The target was 8-oxo-dGTP diphosphatase from Gammaproteobacteria.

Target sequence: MKQVLVTAAAILNSKGELLIAKRPDDKHQGGLWEFPGGKVEAGEEILTALDRELFEELGIKTLAAKPLIKVSHDYLDKSVVLDVWVVTEFSGKAEGREGQEVRWIVHSDIDSYTFPAANLPIIEAFKNYIGENLG

Starting minibinder sequence: SPHPKFRLLTIIIYDARGRIIAVHPADLEDIRSWDEIYRVAREKARRAVRLMDIDLSRPLTARIFVEVDGEVRELLGLRSLRAYLAQ

This is the structural model for those sequences.
């Protein structure tokens, strides 16, 4: 059975804003918002993959991250594991380097944005993180 | 249909503070009875722990839900994930 490991991040800046990215309209689930990230390559450590993907997509260097939630799904022909982190410190200025729209949002506005249904557990985990760490 | 139709099983794993640390939905195929779903739930829970490398030395709890005949129902609430899987 084939296993796909993906890593992604809830990226917080010093103002408490969350970075979200919009999927291009011509891709699967296009027009929906998502947490930045990508596939972990064979033999690659999770945080190395996250730092690489965030640099490629956003131009930022990850300096501190904490685990948030793991989500997996067993399909008939493959398993997908999504390993999600909160990035609390980074350097550089985030911009959509691959043509995607990126947006800093006030974390309390997250419910105003439409995410794929599979990401709802990530949103709930993020809200719990915020409640415990910001107030 | 004269038999329950199970379509999805979802396992949610919580830490000692009640925070969700993992979620594992699994597509179900060819399950026709309530007795069978309890066996399948344990198998899927073991798989979830393996796939996500869940540390069973932690005091983890879990809830297991099934989608059956278009309705989501809680199948099990586990006060100790480790004890459940040790059976």
């Amino acid at each position: 059975m084939k296993q796909v490991l993906v890593t992604a991040a809830a990226i917080l800046n010093s103002k408490g804003e969350l970075l979200i990215a919009k999927r291009p309209d011509d891709k699967h689930q296009g027009g929906l918002w998502e947490f930045p990230g990508g596939k972990v390559e064979a033999g690659e450590e999770i945080l190395t993959a996250l730092d690489r993907e965030l640099f490629e997509e956003l131009g930022i260097k990850t300096l501190a991250a904490k685990p948030l939630i793991k989500v997996s799904h067993d399909y008939l022909d493959k398993s997908v594991v999504l390993d999600v982190w909160v990035v609390t410190e980074f350097s550089g200025k985030a911009e959509g380097r691959e043509g995607q729209e990126v947006r800093w949002i006030v974390h309390s506005d997250i419910d105003s944005y439409t995410f794929p249904a599979a990401n709802l557990p990530i949103i709930e985990a993020f809200k719990n993180y915020i409640g415990e760490n910001l107030g | 249909s004269p038999h329950p139709k199970f379509r999805l099983l979802t396992i949610i794993i919580y830490d000692a503070r009640g925070r969700i640390i993992a979620v594992h939905p699994a597509d179900l195929e060819d399950i026709r009875s309530w007795d069978e779903i309890y066996r399948v739930a344990r198998e899927k829970a073991r798989r979830a722990v393996r796939l996500m490398d869940i540390d069973l030395s932690r005091p983890l709890t879990a809830r297991i839900f099934v989608e059956v005949d278009g309705e989501v129902r809680e199948l099990l609430g586990l006060r100790s994930l480790r004890a459940y899987l040790a059976q």

All structures and outcomes were computed, so each verdict reflects a prediction and not a measured affinity.

Step 1 applied p.Val23Ile+p.His24Leu to the binder's second strand. Val23 had formed backbone hydrogen bonds with target Lys70 and Ser72 and rested against Pro121, while His24 had hydrogen-bonded to target Ser72 and Asp74. Predicted binding worsened sharply, and the starting design remained the reference. No reliable complex emerged. Leucine cannot reproduce histidine's side-chain hydrogen bonds, a possible cause, although the swaps were not separated.

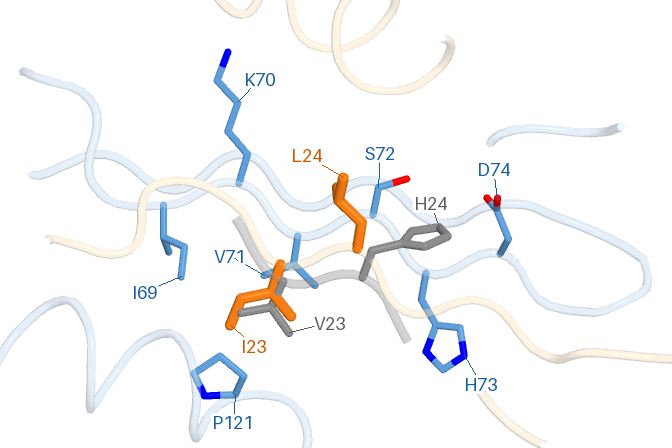
The p.Val23Ile+p.His24Leu swaps near target Lys70 to Asp74 and Pro121, with old side chains gray, new ones orange and target residues blue. Dashes in these pictures mark polar contacts in a single prediction; only those that persist from model to model count as bonds in the text.

Step 2 introduced p.Leu8Phe+p.Ile21Val+p.Asp53Glu. Leu8, in the first strand, had no persistent target contact, Ile21 paired with the backbone of target Lys70, and loop residue Asp53 grazed that lysine. The modelled interface was likely better, and this variant became the reference. The new residues behaved like the old, while binder Met52 gained contact with target Val81 and binder His24 lost its bond to target Asp74. These shifts did not clearly explain the gain.

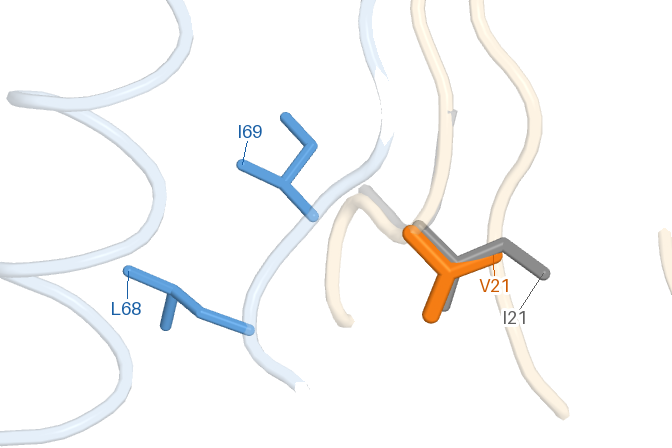
The p.Ile21Val swap beside target Leu68 and Ile69.

Step 3 tested p.Ile20Thr+p.His24Glu. Loop residue Ile20 had leaned on target Ile69, and His24 had hydrogen-bonded to target Ser72. In the prediction, the mutant looked like a large step backward and was discarded. It could not be placed confidently on the target. A glutamate near target Asp74 may have been repelled, though the smaller, more polar Thr20 could also have contributed.

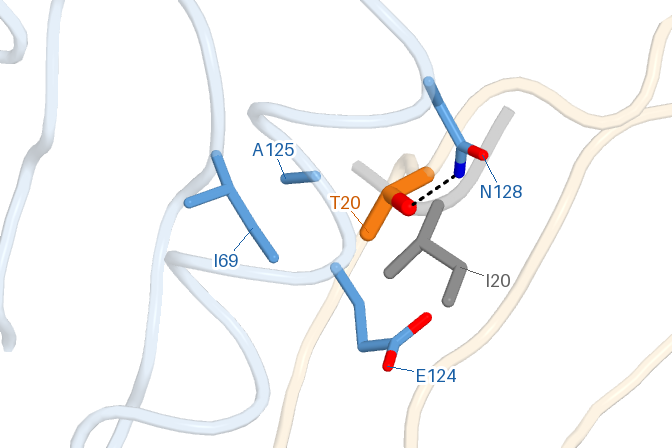
The p.Ile20Thr swap with target Ile69, Glu124, Ala125 and Asn128.

Step 4 combined p.Val21Ile+p.Leu51Ile. Val21 had paired with target Lys70, and Leu51, in the first helix, had covered target Gln3, Ser72, Ser79 and Val81. The predicted outcome was a large loss of affinity, so the reference stood. Ile21 kept the pairing, but Ile51 reached only Val81, and binder Met52 lost target Val71. Poorer helix packing may have mattered in this background, although contacts were gained at target His73 and Asp74.

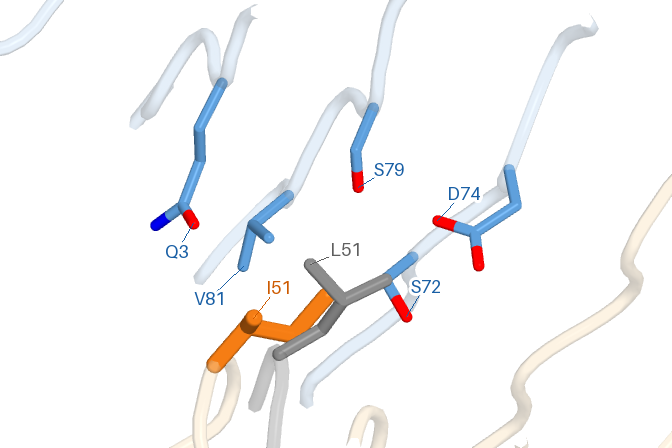
The p.Leu51Ile swap facing target Gln3, Ser72, Ser79 and Val81.

Step 5 made p.Ile20Phe+p.Leu51Tyr, replacing the side chains that met target Ile69 and the target patch around Ser79 and Val81, respectively. Much of the computed affinity was lost, and neither swap was kept. The model found no dependable binding arrangement. One or both aromatic rings may have been too bulky for their sites.

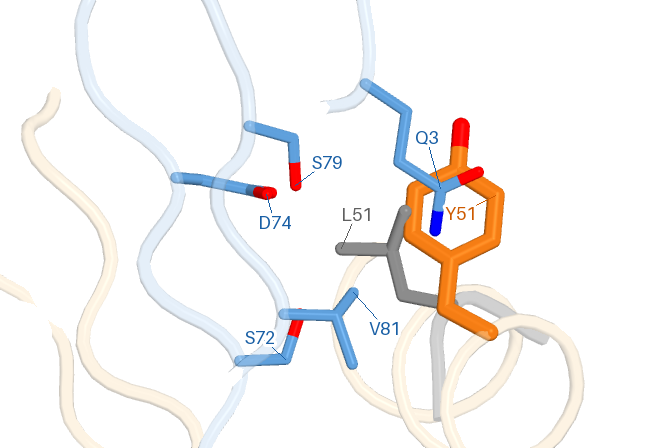
The p.Leu51Tyr swap with target Gln3, Ser72, Ser79 and Val81.

Step 6 introduced p.Val21Ile+p.Pro25Phe into the second strand, where Val21 had paired with target Lys70 and Pro25 had rested on target His73. The mutant was predicted to bind far more avidly and became the reference. Phe25 lay against target Val71, His73 and Pro121 and made backbone hydrogen bonds with Ser72 and Asp74. Binder Asp27 also gained bonds to target His73 and Asp74. Since Ile21 merely restored the starting residue and kept the same pairing, Phe25 was the likelier cause: it offered a broad nonpolar ring and the backbone NH that proline lacks.

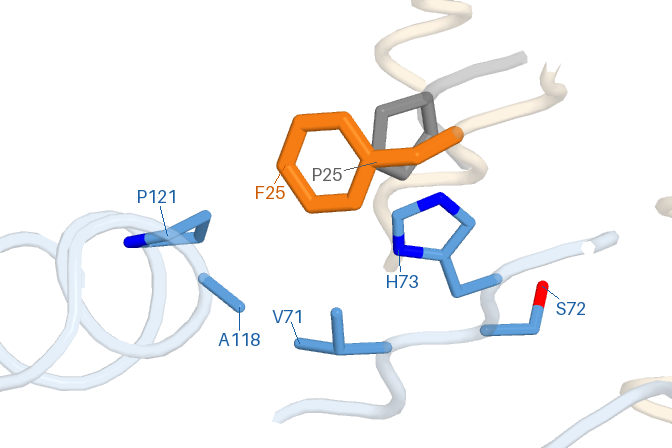
The p.Pro25Phe swap among target Val71, His73, Ala118 and Pro121.

Step 7 tested p.Asp27Lys+p.Arg47Val+p.Leu51Phe. Asp27, in the second strand, had hydrogen-bonded to target His73 and Asp74 and touched Tyr75 and Leu76. In the helix, Arg47 had formed a salt bridge with target Asp74 and a hydrogen bond with Ser79, and Leu51 had met target Ser79 and Val81. Predicted binding worsened, and the swaps were dropped. Lys27 only brushed Asp74, Val47 made no lasting contact, and Phe51 shifted to Gln3 and Ser79. Weakening the hold on Asp74 from both strand and helix plausibly caused the decline.

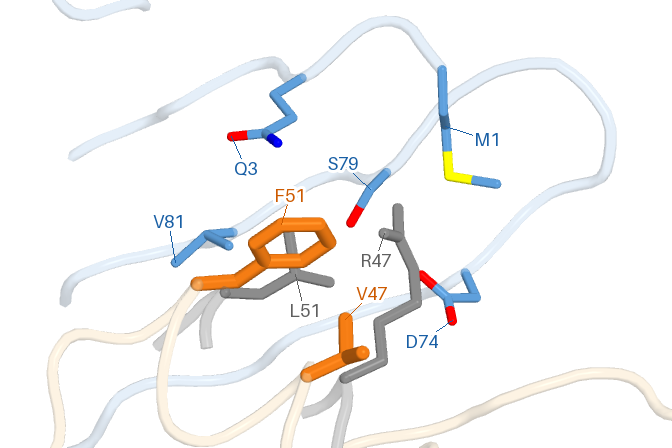
The p.Leu51Phe and p.Arg47Val swaps near target Gln3, Asp74, Ser79 and Val81.

Step 8 applied p.Phe25Leu+p.Ala26Tyr. Phe25 had spanned target Val71, His73 and Pro121, while its strand neighbour Ala26 had skimmed target Asp74. The modelled interface was likely worse than that of the reference, which was retained. Leu25 preserved the backbone bonds but packed only against His73. Tyr26 met Asp74, and binder Lys44 lost its salt bridge to that target residue. The result suggested that the ring at position 25 mattered beyond strand pairing, although Tyr26 may have shared the blame.

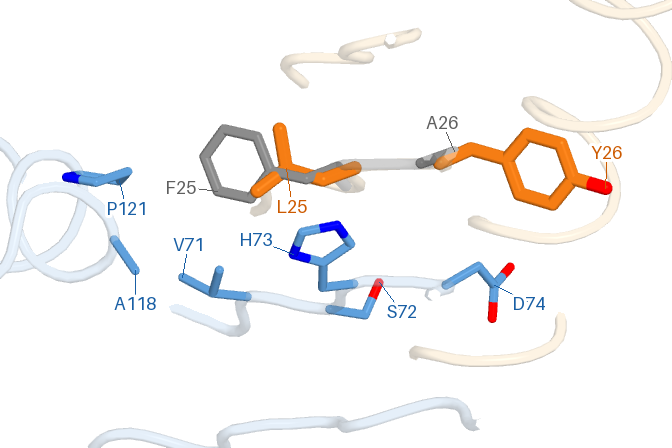
The p.Phe25Leu+p.Ala26Tyr swaps with target Val71, His73, Asp74 and Pro121.

Step 9 made p.Ala22Ile+p.Arg47Lys+p.Leu51Met. Strand residue Ala22 had lightly touched target Ile69 and Lys70, Arg47 had engaged target Asp74 and Ser79, and Leu51 had met target Ser79 and Val81. Computationally, the mutant looked like a wash and was set aside. Ile22 remained peripheral, Lys47 kept the salt bridge, and Met51 still reached Ser79. Conserved charge and nonpolar character probably made the helix swaps tolerable.

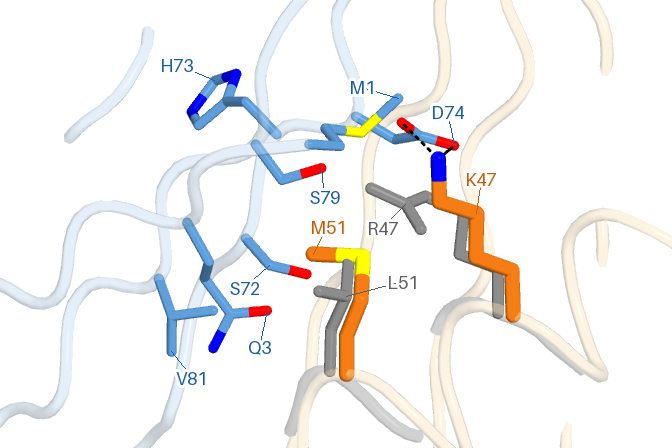
The p.Arg47Lys+p.Leu51Met swaps near target Asp74, Ser79 and Val81.

Step 10 combined p.Ile20Leu+p.Asp27Glu+p.Leu51Ser. Ile20 had grazed target Leu68, Ile69 and Glu124, Asp27 had engaged target His73 through Leu76, and Leu51 had met target Ser79 and Val81. No appreciable change in affinity was predicted, and the reference stood. Leu20 settled against target Ile69, Pro121 and Glu124, and Glu27 traded the His73 bond for one to the Leu76 backbone. Ser51 made little contact, and binder Arg47 lost its bond to Ser79. Gains and losses may have cancelled.

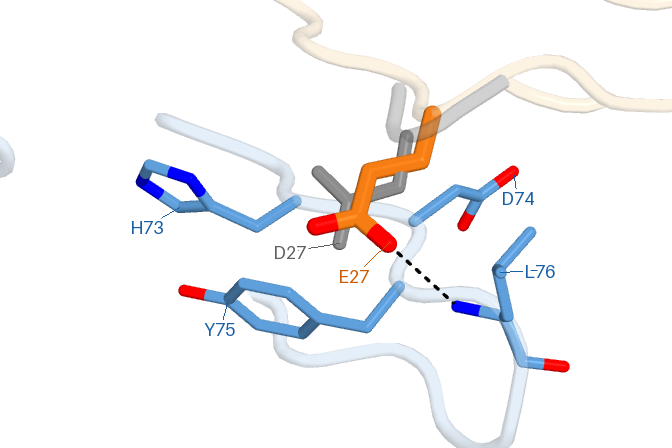
The p.Asp27Glu swap alongside target His73, Asp74, Tyr75 and Leu76.

Step 11 introduced p.Arg47Tyr+p.Leu51Glu, at the helix positions facing target Asp74, Ser79 and Val81. Computed affinity was neither clearly gained nor lost, and the swaps were not adopted. Tyr47 lay against Asp74 and hydrogen-bonded to Ser79, while Glu51 bonded to target Ser72 and Ser79 and still touched Val81. The salt bridge thus appeared dispensable when other contacts took its place.

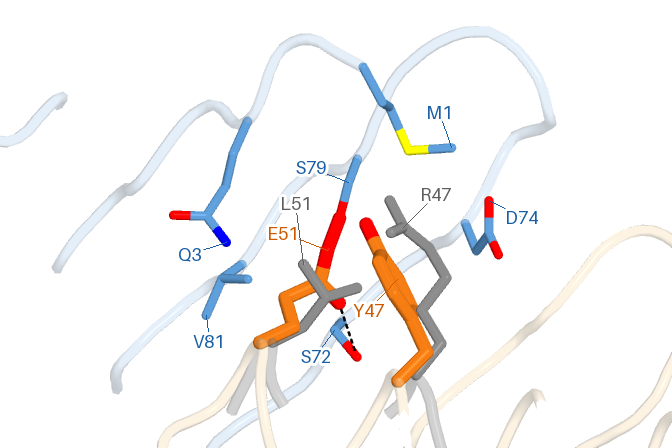
The p.Arg47Tyr+p.Leu51Glu swaps with target Ser72, Asp74, Ser79 and Val81.

Step 12 tested p.Ile20His+p.Arg47Gln. Ile20 had sat loosely by target Leu68, Ile69 and Glu124, and Arg47 had bridged to target Asp74. The mutant was expected to bind much as the reference did and was not kept. His20 stayed marginal, and Gln47 hydrogen-bonded to Asp74. A side chain able to reach that aspartate apparently sufficed, even without a charge.

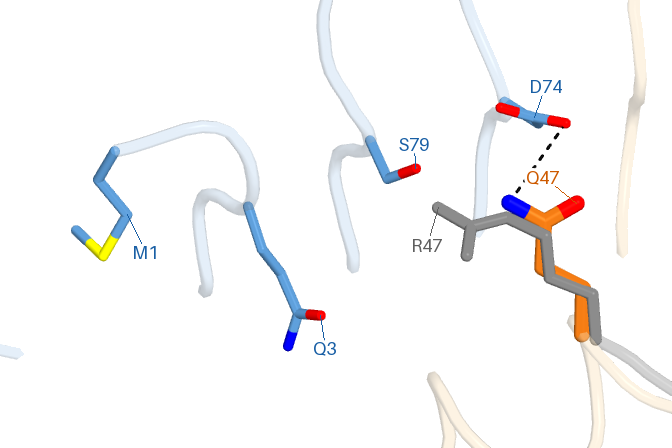
The p.Arg47Gln swap near target Asp74 and Ser79.

Step 13 applied p.Asp27Arg+p.Glu29Gln+p.Leu51Gln. Asp27 had engaged target His73 through Leu76, loop residue Glu29 had rested on target Leu76, and Leu51 had met target Ser79 and Val81. Predicted binding held roughly steady, leaving the reference in place. Arg27 and Gln29 made only glancing contacts, Gln51 hydrogen-bonded to Ser79, and binder Lys44 and Arg47 both lost interactions. The contacts did not explain why this cost so little, but Asp27 seemed inessential.

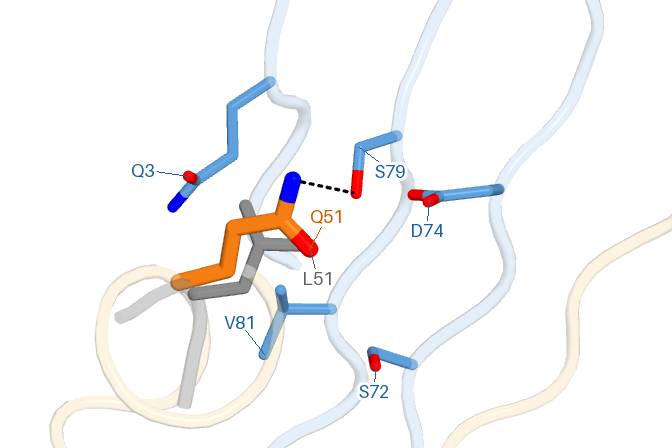
The p.Leu51Gln swap facing target Gln3, Ser72, Ser79 and Val81.

Step 14 made p.Val23Pro+p.Asp27Lys. Val23 had paired with target Lys70 and Ser72 and touched Pro121, while Asp27 had bonded to target His73 and Asp74. The modelled interface was likely far worse, and the variant was rejected. Pro23 met target Ile69, Val71 and Pro121 but lost the backbone bond to Lys70. Lys27 kept the Asp74 pairing but lost His73. Because another basic residue had been tolerated at position 27, proline's interruption of the strand pairing was the likelier cause.

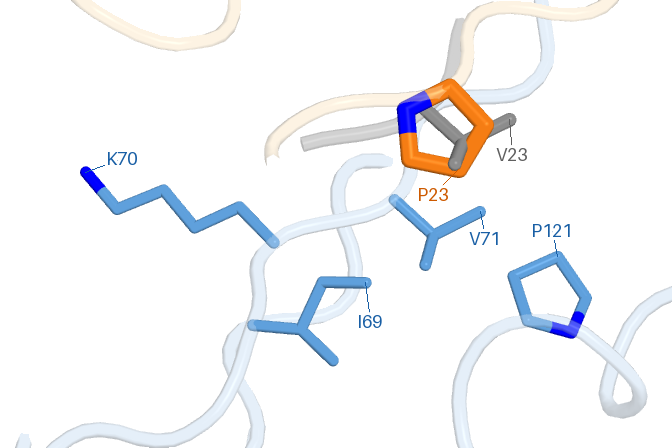
The p.Val23Pro swap with target Ile69, Lys70, Val71 and Pro121.

Step 15 combined p.Val23Ile+p.Phe25Leu+p.Met52Lys. Val23 and Phe25 had both touched target Pro121 from the paired strand, and helix residue Met52 had lain across target Lys70, Val71 and Ser72. The prediction showed a large step backward, so the reference stood. Ile23 kept its backbone bonds and Lys52 added a bond to Ser72, but Leu25 again lost Val71 and Pro121. That loss probably contributed, perhaps compounded by crowding at position 23 or a positive charge beside target Lys70.

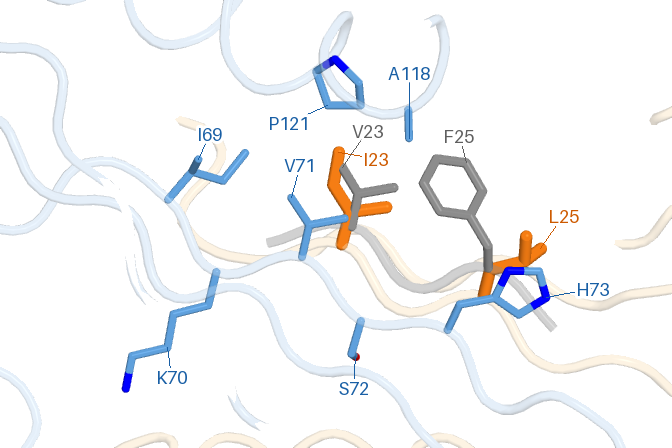
The p.Val23Ile and p.Phe25Leu swaps near target Ile69, Val71, His73 and Pro121.

Step 16 introduced p.Asp27Pro+p.Leu51Ile, replacing residues that had engaged target His73 through Leu76 and target Ser79 and Val81, respectively. Essentially no change in affinity was predicted, and the swaps were set aside. Pro27 only rested on target Asp74, and Ile51 touched target Gln3 and Val81. Ile51 was therefore not harmful in every setting, in contrast to what step 4 might have suggested; Phe25 may have made these peripheral contacts less important.

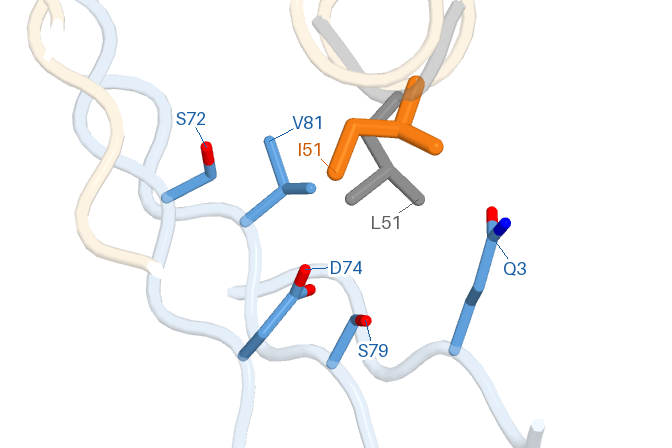
The p.Leu51Ile swap with target Gln3, Ser79 and Val81.

Step 17 tested p.His3Tyr+p.Phe8Leu, in the binder's opening loop and first strand, where neither residue had touched the target consistently. Computed affinity was gained, and this variant became the reference. Tyr3 stayed clear of the target, the restored Leu8 just brushed target His73, and binder Leu51 lost target Ser79. The contacts did not account for the improvement.

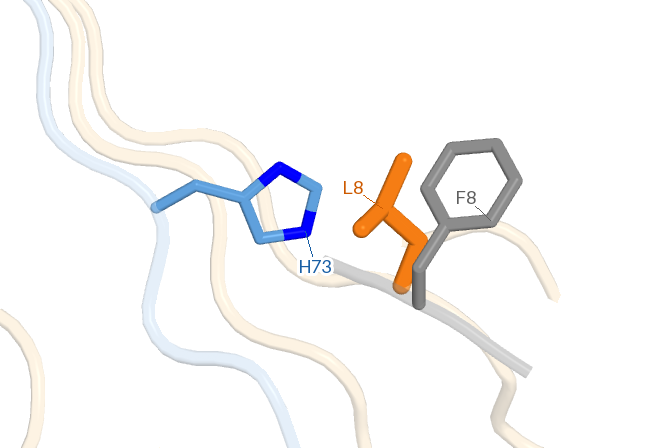
The p.Phe8Leu swap near target His73.

Step 18 applied p.Arg17Leu+p.Val23Ala+p.Glu53Pro. Loop residues Arg17 and Glu53 had grazed target Glu132 and Lys70, respectively, and Val23 had paired with target Lys70 and Ser72 beside Pro121. The mutant was expected to bind about as avidly as the reference, which was retained. Leu17 made no stable contact, and the Pro53 backbone bonded to Lys70. Ala23 kept the pairing and touched target Val71 and Pro121, while binder Ile20 gained packing nearby. Position 23 seemed to need its backbone more than its bulk.

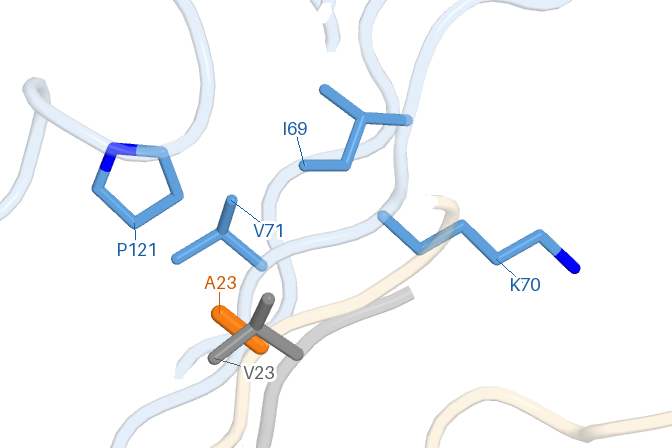
The p.Val23Ala swap among target Ile69, Lys70, Val71 and Pro121.

Step 19 made p.Ile21Val+p.Met52Ala. Ile21 had paired with target Lys70, and Met52 had bonded to that residue through its backbone while covering Lys70 through Ser72. Predicted binding held, and the swaps were not adopted. Val21 lost its pairing, Ala52 touched only Lys70, and binder Phe25 lost target Pro121. New contacts from binder Arg17, Arg19 and Ile20 to target Glu132, Asn128 and Ile69, respectively, may have compensated.

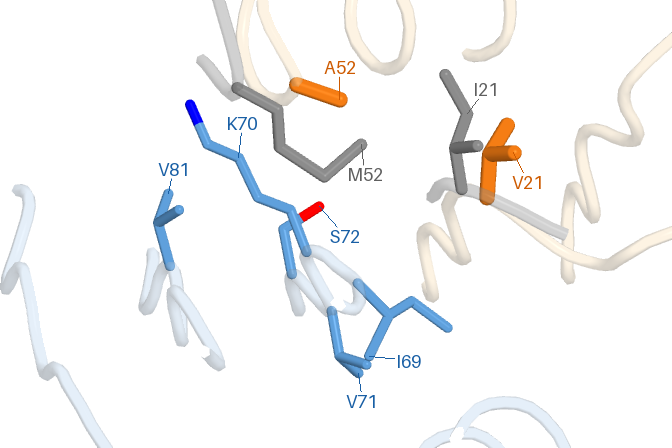
The p.Met52Ala and p.Ile21Val swaps with target Ile69, Lys70, Val71 and Ser72.

The best design came from step 17 and differed from the start by p.His3Tyr+p.Pro25Phe+p.Asp53Glu. It was predicted to bind far better than the starting design, with a confidently modelled interface.

Final sequence: SPYPKFRLLTIIIYDARGRIIAVHFADLEDIRSWDEIYRVAREKARRAVRLMEIDLSRPLTARIFVEVDGEVRELLGLRSLRAYLAQ

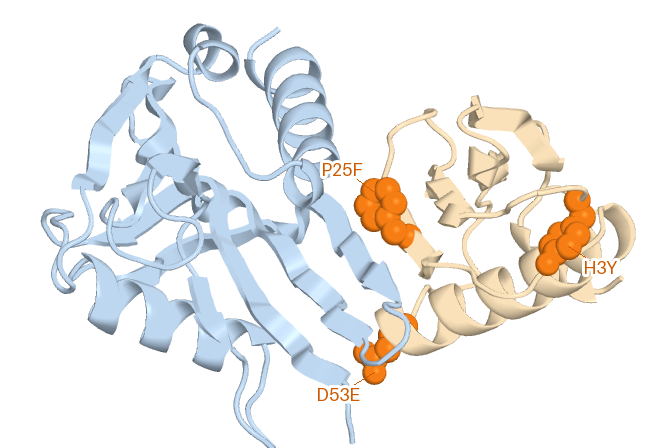
The whole final complex, with the target pale blue, the binder pale orange and side chains that differ from the start as orange spheres.

Overall, the predictions favored a binder strand, residues 21 to 27, paired with target Lys70, Ser72 and Asp74. Within it, they favored phenylalanine at position 25 against target Val71, His73 and Pro121, valine or alanine at 23, and histidine at 24 to hydrogen-bond with target Ser72 and Asp74. In the binder helix, position 47 suited a long side chain able to reach target Asp74, whether charged or neutral. Binder Met52 covered target Lys70 through Ser72, and binder Arg19 formed a salt bridge with target Glu132, although the former proved replaceable and the latter was never varied. Positions 27 and 51 accepted diverse residues once Phe25 was present.

The predictions disfavored designs with proline or isoleucine at 23, leucine or glutamate at 24, leucine at 25, valine at 47, or an aromatic residue at 51. Each was tested alongside other swaps, so these cautions remained inferences.